# Mutations in a minibinder against an HTH merR-type domain-containing protein

The target is an HTH merR-type domain-containing protein.

Target sequence: MAIEIFGPEFRKNLLEDLIALNMEAMKIAQTKNAKSIEWITMKRLEKETGWGRTKLTQWREQGKFNFKRSSENGKVLYDLADVNRFLRTSGYEKGETT

Starting binder: SQPEVEKSYEEIMRVHREVVTAPALSSKKLKLLLSLIEKLISLLEKELRENPGDMFFVIPISIAKSNRKNVKKLIRIAKAEENN

Here is the predicted structure of the unmutated complex.
């Protein structure tokens, strides 16, 4: 009648399961980072795209690209990648590097 | 002790499953997971101190600390998603 404290089976299971948990957490973080949206202000959007506030605002109101309000304060943030997608597919891209 | 380590580890697996099966990350559940990982690290470090000739414990401590780092990263991501 021998009881193995921290015996080989327990040690094996502990390590395998801790490794699996860690790998799963890393996979989730990688997936979320790959889909992370870079939300930027109108001021930076003007700088990044070369278009002016008036035209970018028109396109926003027409639903041409993703935007959101940051809080109840109402500041508008833009999905830079989606704005660039719209500009590219609609022929409005300035500066031909994409 | 082994029962304490085992109980702590089983709690981690349960909460981890809840986190990964949910449609969105929850910073509250991830903070609970973080606290459970911290408890496991403490228990394993105690085992290593009480059994210094058993180098086995170095390995799960290292893995648990890596898990802690990843969960902290997930908490940051979850908070960003909840604030957006």
């Amino acid at each position: 009648m021998a009881i193995e404290i921290f015996g080989p089976e327990f040690r094996k299971n502990l390590l395998e399961d801790l490794i699996a948990l860690n790998m799963e957490a890393m996979k989730i973080a990688q997936t979320k980072n790959a889909k992370s949206i870079e939300w930027i202000t109108m001021k930076r959007l003007e700088k990044e795209t070369g278009w002016g506030r008036t035209k970018l605002t028109q396109w926003r109101e027409q639903g041409k690209f993703n935007f959101k309000r940051s809080s109840e304060n109402g500041k508008v943030l833009y999905d830079l990648a989606d704005v660039n997608r719209f500009l590219r597919t609609s022929g409005y891209e300035k500066g031909e590097t994409t | 002790s082994q029962p304490e380590v085992e109980k702590s580890y089983e709690e981690i697996m349960r909460v981890h499953r809840e986190v990964v099966t949910a449609p969105a990350l929850s910073s509250k559940k991830l903070k609970l997971l973080l606290s459970l990982i911290e408890k496991l690290i403490s228990l394993l470090e105690k085992e290593l101190r009480e059994n210094p000739g058993d180098m086995f414990f170095v390995i799960p401590i290292s893995i648990a600390k890596s898990n802690r780092k990843n969960v902290k990263k997930l908490i940051r991501i979850a908070k960003a998603e909840e604030n957006n």

All structures here are modelled, and each mutation's effect on binding is computed rather than measured.

## R17G

The starting binder serves as the first template, the design a mutant must outrank. Its R17, in helix 1, makes no lasting contact with the target. Changed to glycine, it gives a mutant that ranks lower and has no reliable binding mode. Contacts do not explain this; glycine's flexibility may destabilize the helix.

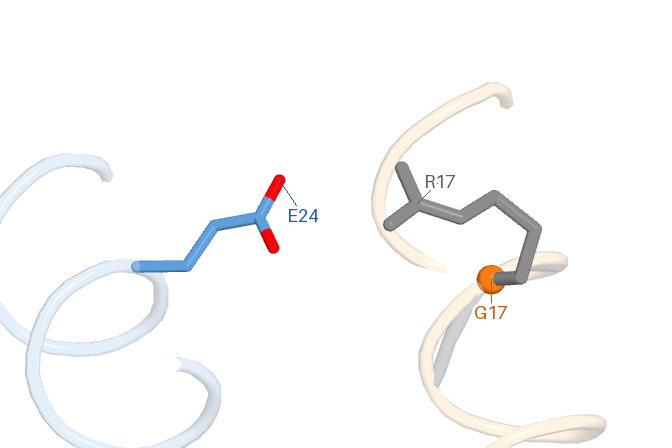
R17G laid onto the template's pose near target E24, with the old side chain gray, the new one orange and the target's residues blue. Throughout, dashed lines are the polar contacts of just the one model drawn; the discussion ignores those that don't recur across predictions.

## V5R, P60Y and I63V

Three nonpolar binder residues change together. V5 in helix 1 rests on target F6 and F10, while in helix 3, P60 meets target L14 and L15, and I63 meets L18 and I19. Predicted affinity decreases, and the mutant cannot be placed with confidence. Added charge, added bulk or a shortened side chain could each disturb this hydrophobic surface.

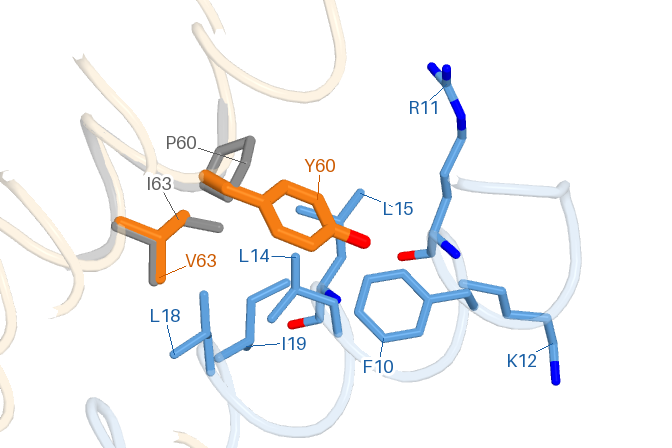
P60Y and I63V laid onto the template's pose near target L14, L15, L18 and I19.

## E81Y

Binder E81, late in helix 3, forms a salt bridge with target K32. Tyrosine here is expected to hurt. The modelled pose becomes uncertain, plausibly because a neutral ring cannot replace the charge pairing with lysine.

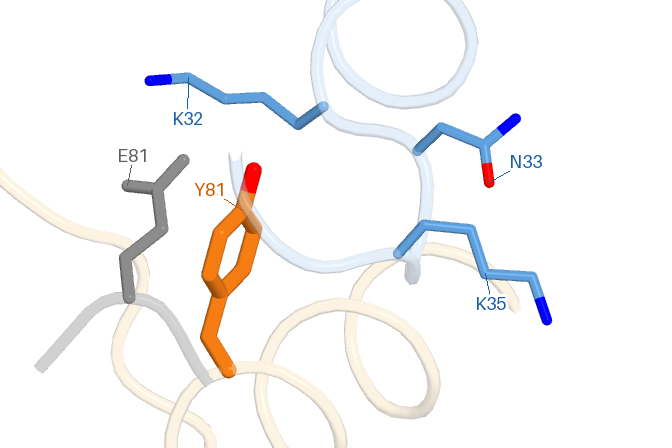
E81Y beside target K32, N33 and K35.

## N70Y

In helix 3, binder N70 hydrogen-bonds to target N22 and lies against A25 and M26. The tyrosine mutant ranks higher and becomes the template. Its ring gives up the hydrogen bond but covers all three residues, so broader packing seems to repay the loss in this setting.

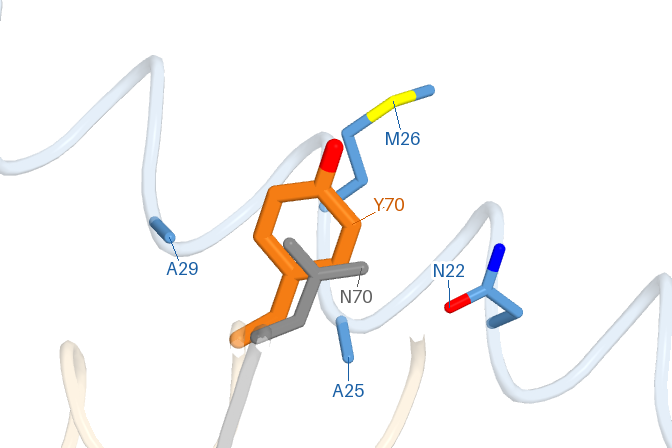
N70Y with target N22, A25, M26 and A29.

## E47L

Binder E47 reaches from helix 2 to target F6. With leucine in its place, predicted binding is reduced. L47 still touches F6; elsewhere, binder N51 gains contact with target I5, and binder Q2 loses its hydrogen bond to the F6 backbone. These shifts offer no clear cause, though position 47 may prefer a polar tip.

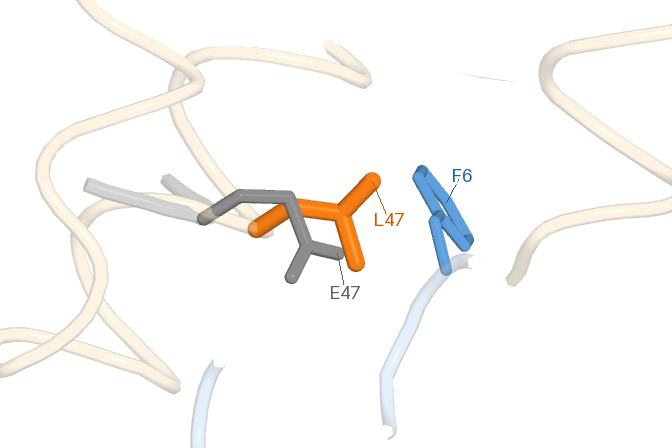
E47L next to target F6.

## H16D

H16, in the binder's first helix, leans on target L21 and E24 and hydrogen-bonds to the latter. The aspartate mutant is inferior by the score and adopts no dependable pose. Aspartate probably offers L21 less surface while bringing a negative charge close to that of E24.

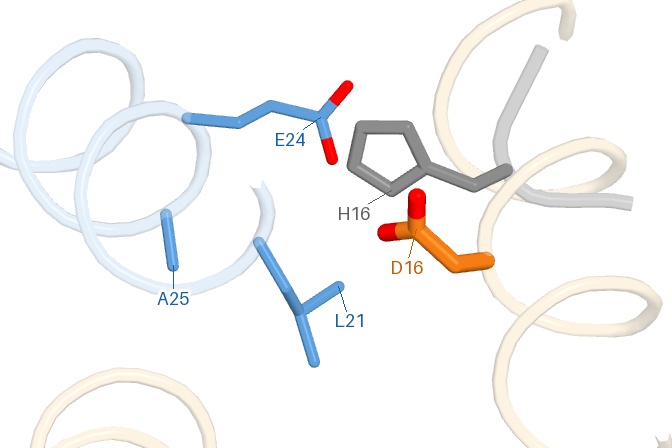
H16D with target L21, E24 and A25.

## F56Y, N67L and Y70L

All three mutations fall in helix 3. Binder F56 contacts target R11, L14 and L15; N67 touches target N22 and shares a backbone hydrogen bond with it; Y70 covers target N22, A25 and M26. The combination ranks lower, with its placement unresolved. A hydroxyl near the target's leucines or poorer complementarity around N22 might be responsible, but the effects cannot be separated.

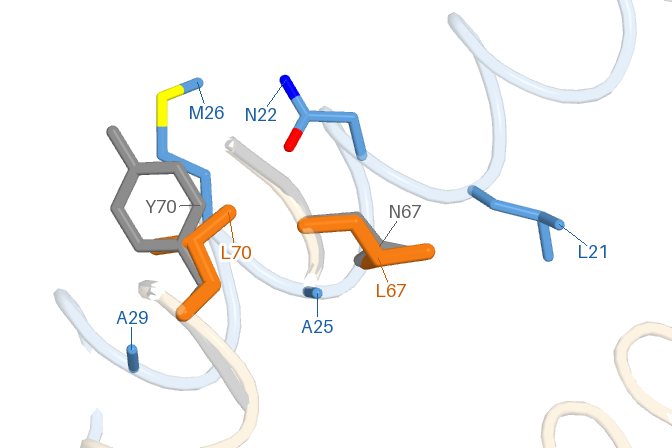
Y70L and N67L laid onto the template's pose near target L21, N22, A25 and M26.

## D54S

From the loop before helix 3, binder D54 makes a salt bridge with target R11. Predicted affinity decreases sharply with serine, and no convincing complex emerges. A neutral hydroxyl is a weak substitute for a carboxylate facing arginine, which suggests that this charge pair is an important anchor.

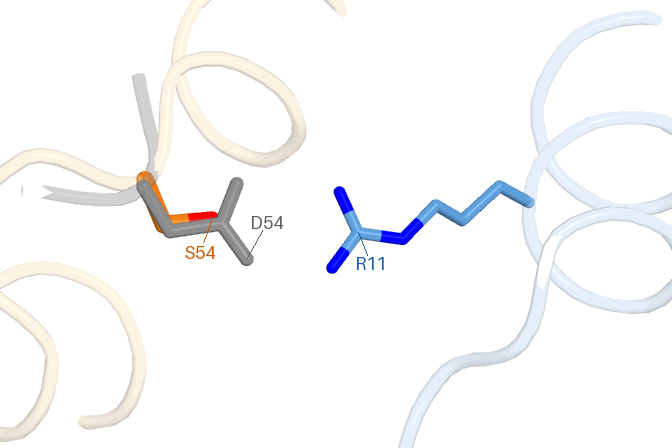
D54S laid onto the template's pose beside target R11.

## N67Y

Binder N67, which meets target N22 through packing and a backbone hydrogen bond, now changes alone. The tyrosine mutant is far superior by the score and takes over as the template. Y67 keeps both interactions and extends to target L21 and A25. The ring probably fills space along the target helix that asparagine leaves open.

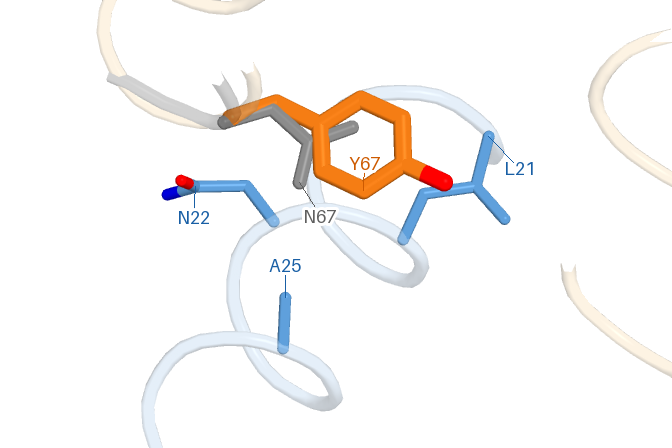
N67Y with target L21, N22 and A25.

## Y9I, P60A and K73E

Binder Y9, in helix 1, lies on target L14 and D17 and hydrogen-bonds to D17 and the N13 backbone. In helix 3, P60 touches target L15, and K73 has no stable partner. Predicted binding is improved, and all three mutations enter the template.

I9 trades the hydrogen bonds for nonpolar contact with target L14 and L18, A60 only grazes target L15 and L18, and E73 hydrogen-bonds to target N33. Either a better hydrophobic match or the new bond could contribute, as could removing proline from a helix; no single mutation can take the credit.

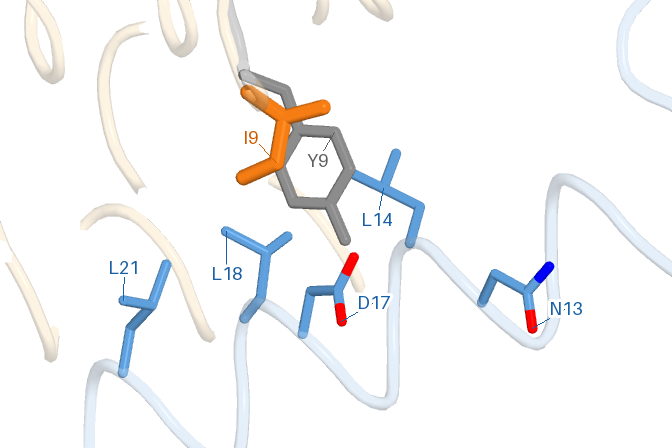
Y9I among target N13, L14, D17, L18 and L21.

## Y70N

Binder Y70, still spanning target N22, A25 and M26, returns to asparagine. Predicted binding is essentially unchanged, so the template keeps tyrosine. N70 restores the hydrogen bond to N22 and touches A25 and M26, while binder I77 and E81 add packing against target A29 and K32, respectively. The ring's earlier advantage apparently depends on context, perhaps fading once binder Y67 covers the neighboring surface.

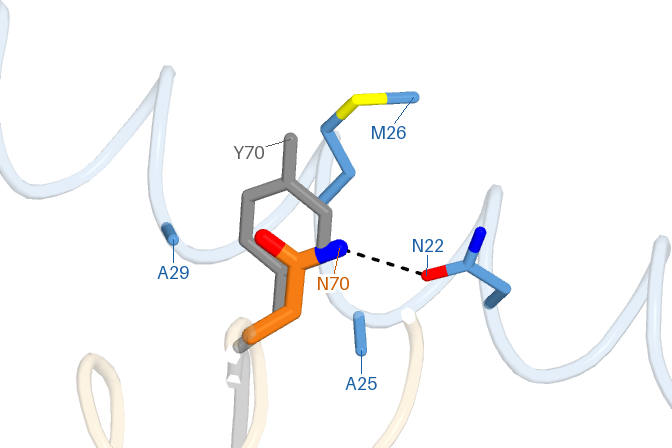
Y70N with target N22, A25, M26 and A29.

## E47Q

Binder E47, lying against target F6, becomes its neutral counterpart glutamine. The mutant ranks about level with the template and is not adopted. The F6 contact persists. Taken with the leucine result, this suggests that shape or polarity matters here more than charge.

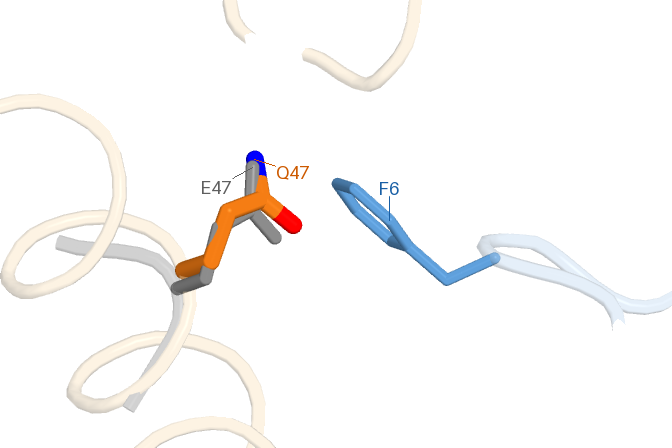
E47Q next to target F6.

## Y70S

Serine replaces the binder's Y70 ring over target N22, A25 and M26. Predicted affinity holds roughly steady, and the template stands. S70 hydrogen-bonds to N22 and touches A25, although binder Y67 loses its backbone bond to N22. Binder I77 and E81 again gain packing against target A29 and K32, which may help offset the smaller side chain.

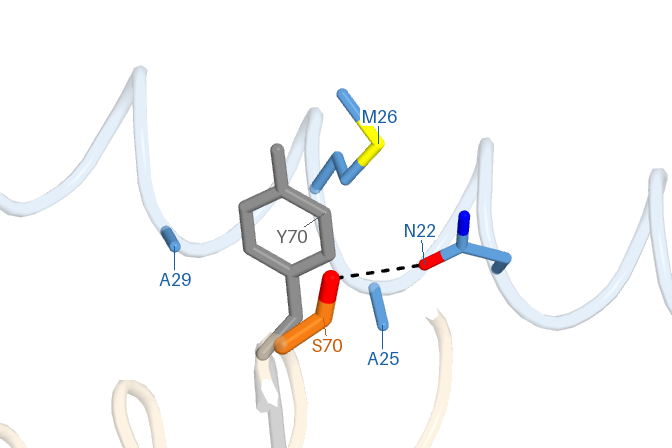
Y70S with target N22, A25, M26 and A29.

## E6V

In helix 1, binder E6 sits against target F10. Valine is expected neither to help nor to hurt and is not carried forward. V6 keeps that contact, binder V5 loses its own with F10, and binder E81 adds packing against target K32. The aromatic ring seems to need only a little neighboring hydrocarbon, which either side chain supplies.

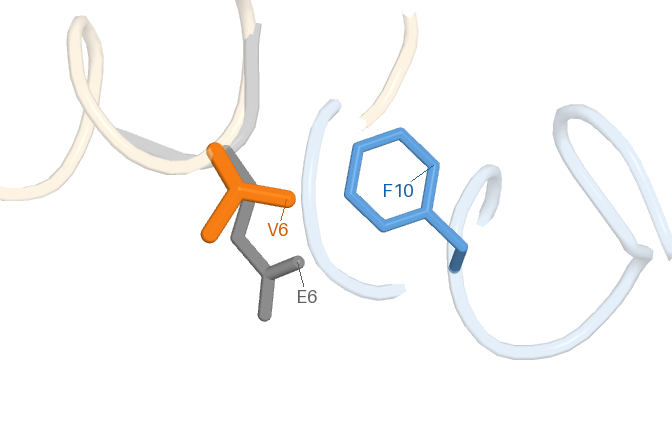
E6V beside target F10.

## Y70F, E73Q and I77N

Along helix 3, binder Y70 covers target N22, A25 and M26, E73 hydrogen-bonds to target N33, and I77 rests on target K32. This triple mutant is inferior by the score. F70 preserves the ring's contacts, but Q73 merely brushes target A29 and N33, and N77 leaves K32 to bond with N33. Binder L74 also loses target A25. Looser packing toward the helix end is a plausible cause, though no mutation is tested alone.

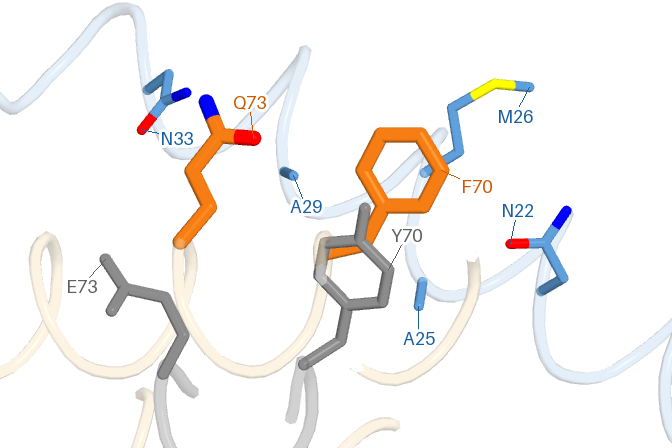
Y70F and E73Q with target N22, A25, M26, A29 and N33.

## Q2V

Binder Q2, at the start of helix 1, touches target F6 and F10 and hydrogen-bonds to the F6 backbone. The valine mutant ranks about the same, leaving the template in place. V2 lacks the bond but contacts target E4, I5, F6 and F10, so wider packing may compensate. This also casts doubt on that bond as the sole explanation for E47L.

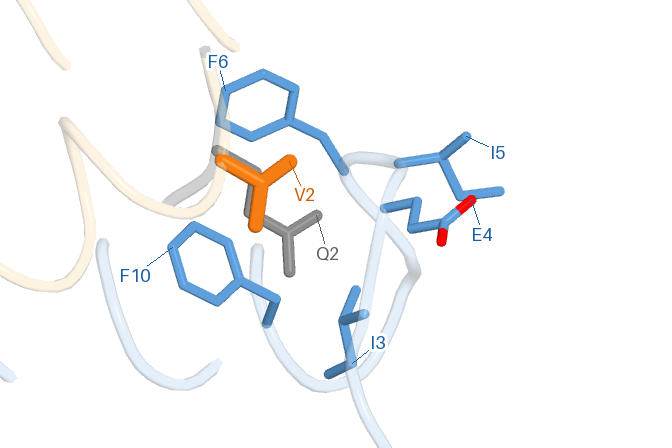
Q2V, with the template laid onto the mutant's pose, near target E4, I5, F6 and F10.

## I9F

Binder I9 nestles against target L14 and L18. Phenylalanine leaves predicted binding much as it is, and isoleucine stays. F9 additionally reaches target D17 and L21, while binder V5 loses target F10. The site appears to accept a larger hydrophobic group without rewarding it.

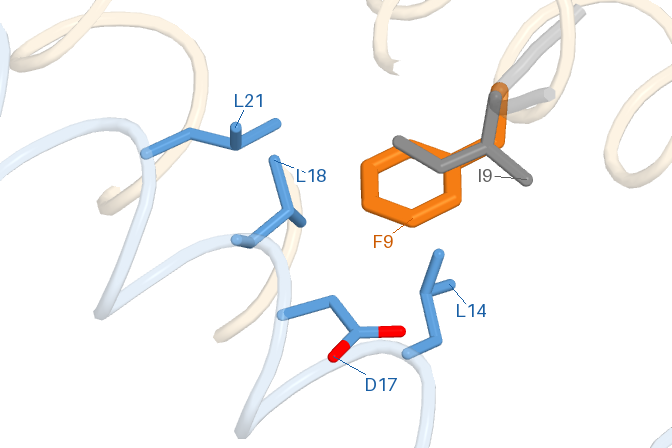
I9F among target L14, D17, L18 and L21.

## The final design and what the target favors

The best design carries Y9I, P60A, N67Y, N70Y and K73E. It ranks far higher than the starting binder, and its interface is predicted with confidence.

Final binder: SQPEVEKSIEEIMRVHREVVTAPALSSKKLKLLLSLIEKLISLLEKELRENPGDMFFVIAISIAKSYRKYVKELIRIAKAEENN

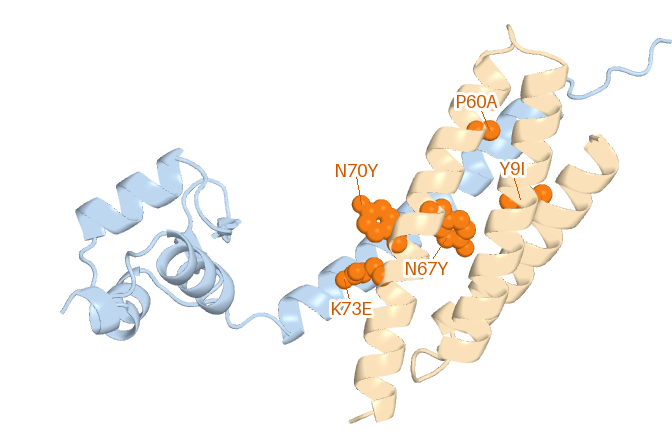
The final complex, with the target pale blue, the binder pale orange and side chains that differ from the start as orange spheres.

The predictions favor a nonpolar center, with binder positions 9, 56, 59 and 63 covering target L14, L15, L18 and I19. Isoleucine and phenylalanine serve about equally at 9. Beside this patch, tyrosine at 67, against target L21, N22 and A25, brings the largest predicted gain from one mutation.

Around that center, they favor complementary polar groups on the binder: above all D54 facing target R11, along with E81 facing K32 and H16 facing E24. E73 near target N33, I77 against K32 and alanine at 60 have support only from combined mutations. Binder positions 2 and 6 tolerate valine, 47 accepts glutamate or glutamine, and 70 accepts tyrosine, asparagine or serine in the final background.

The predictions disfavor removing either salt bridge, placing an acid opposite target E24, leucine at binder position 47, and glycine at 17, a helical position that appears to matter even without a steady target contact.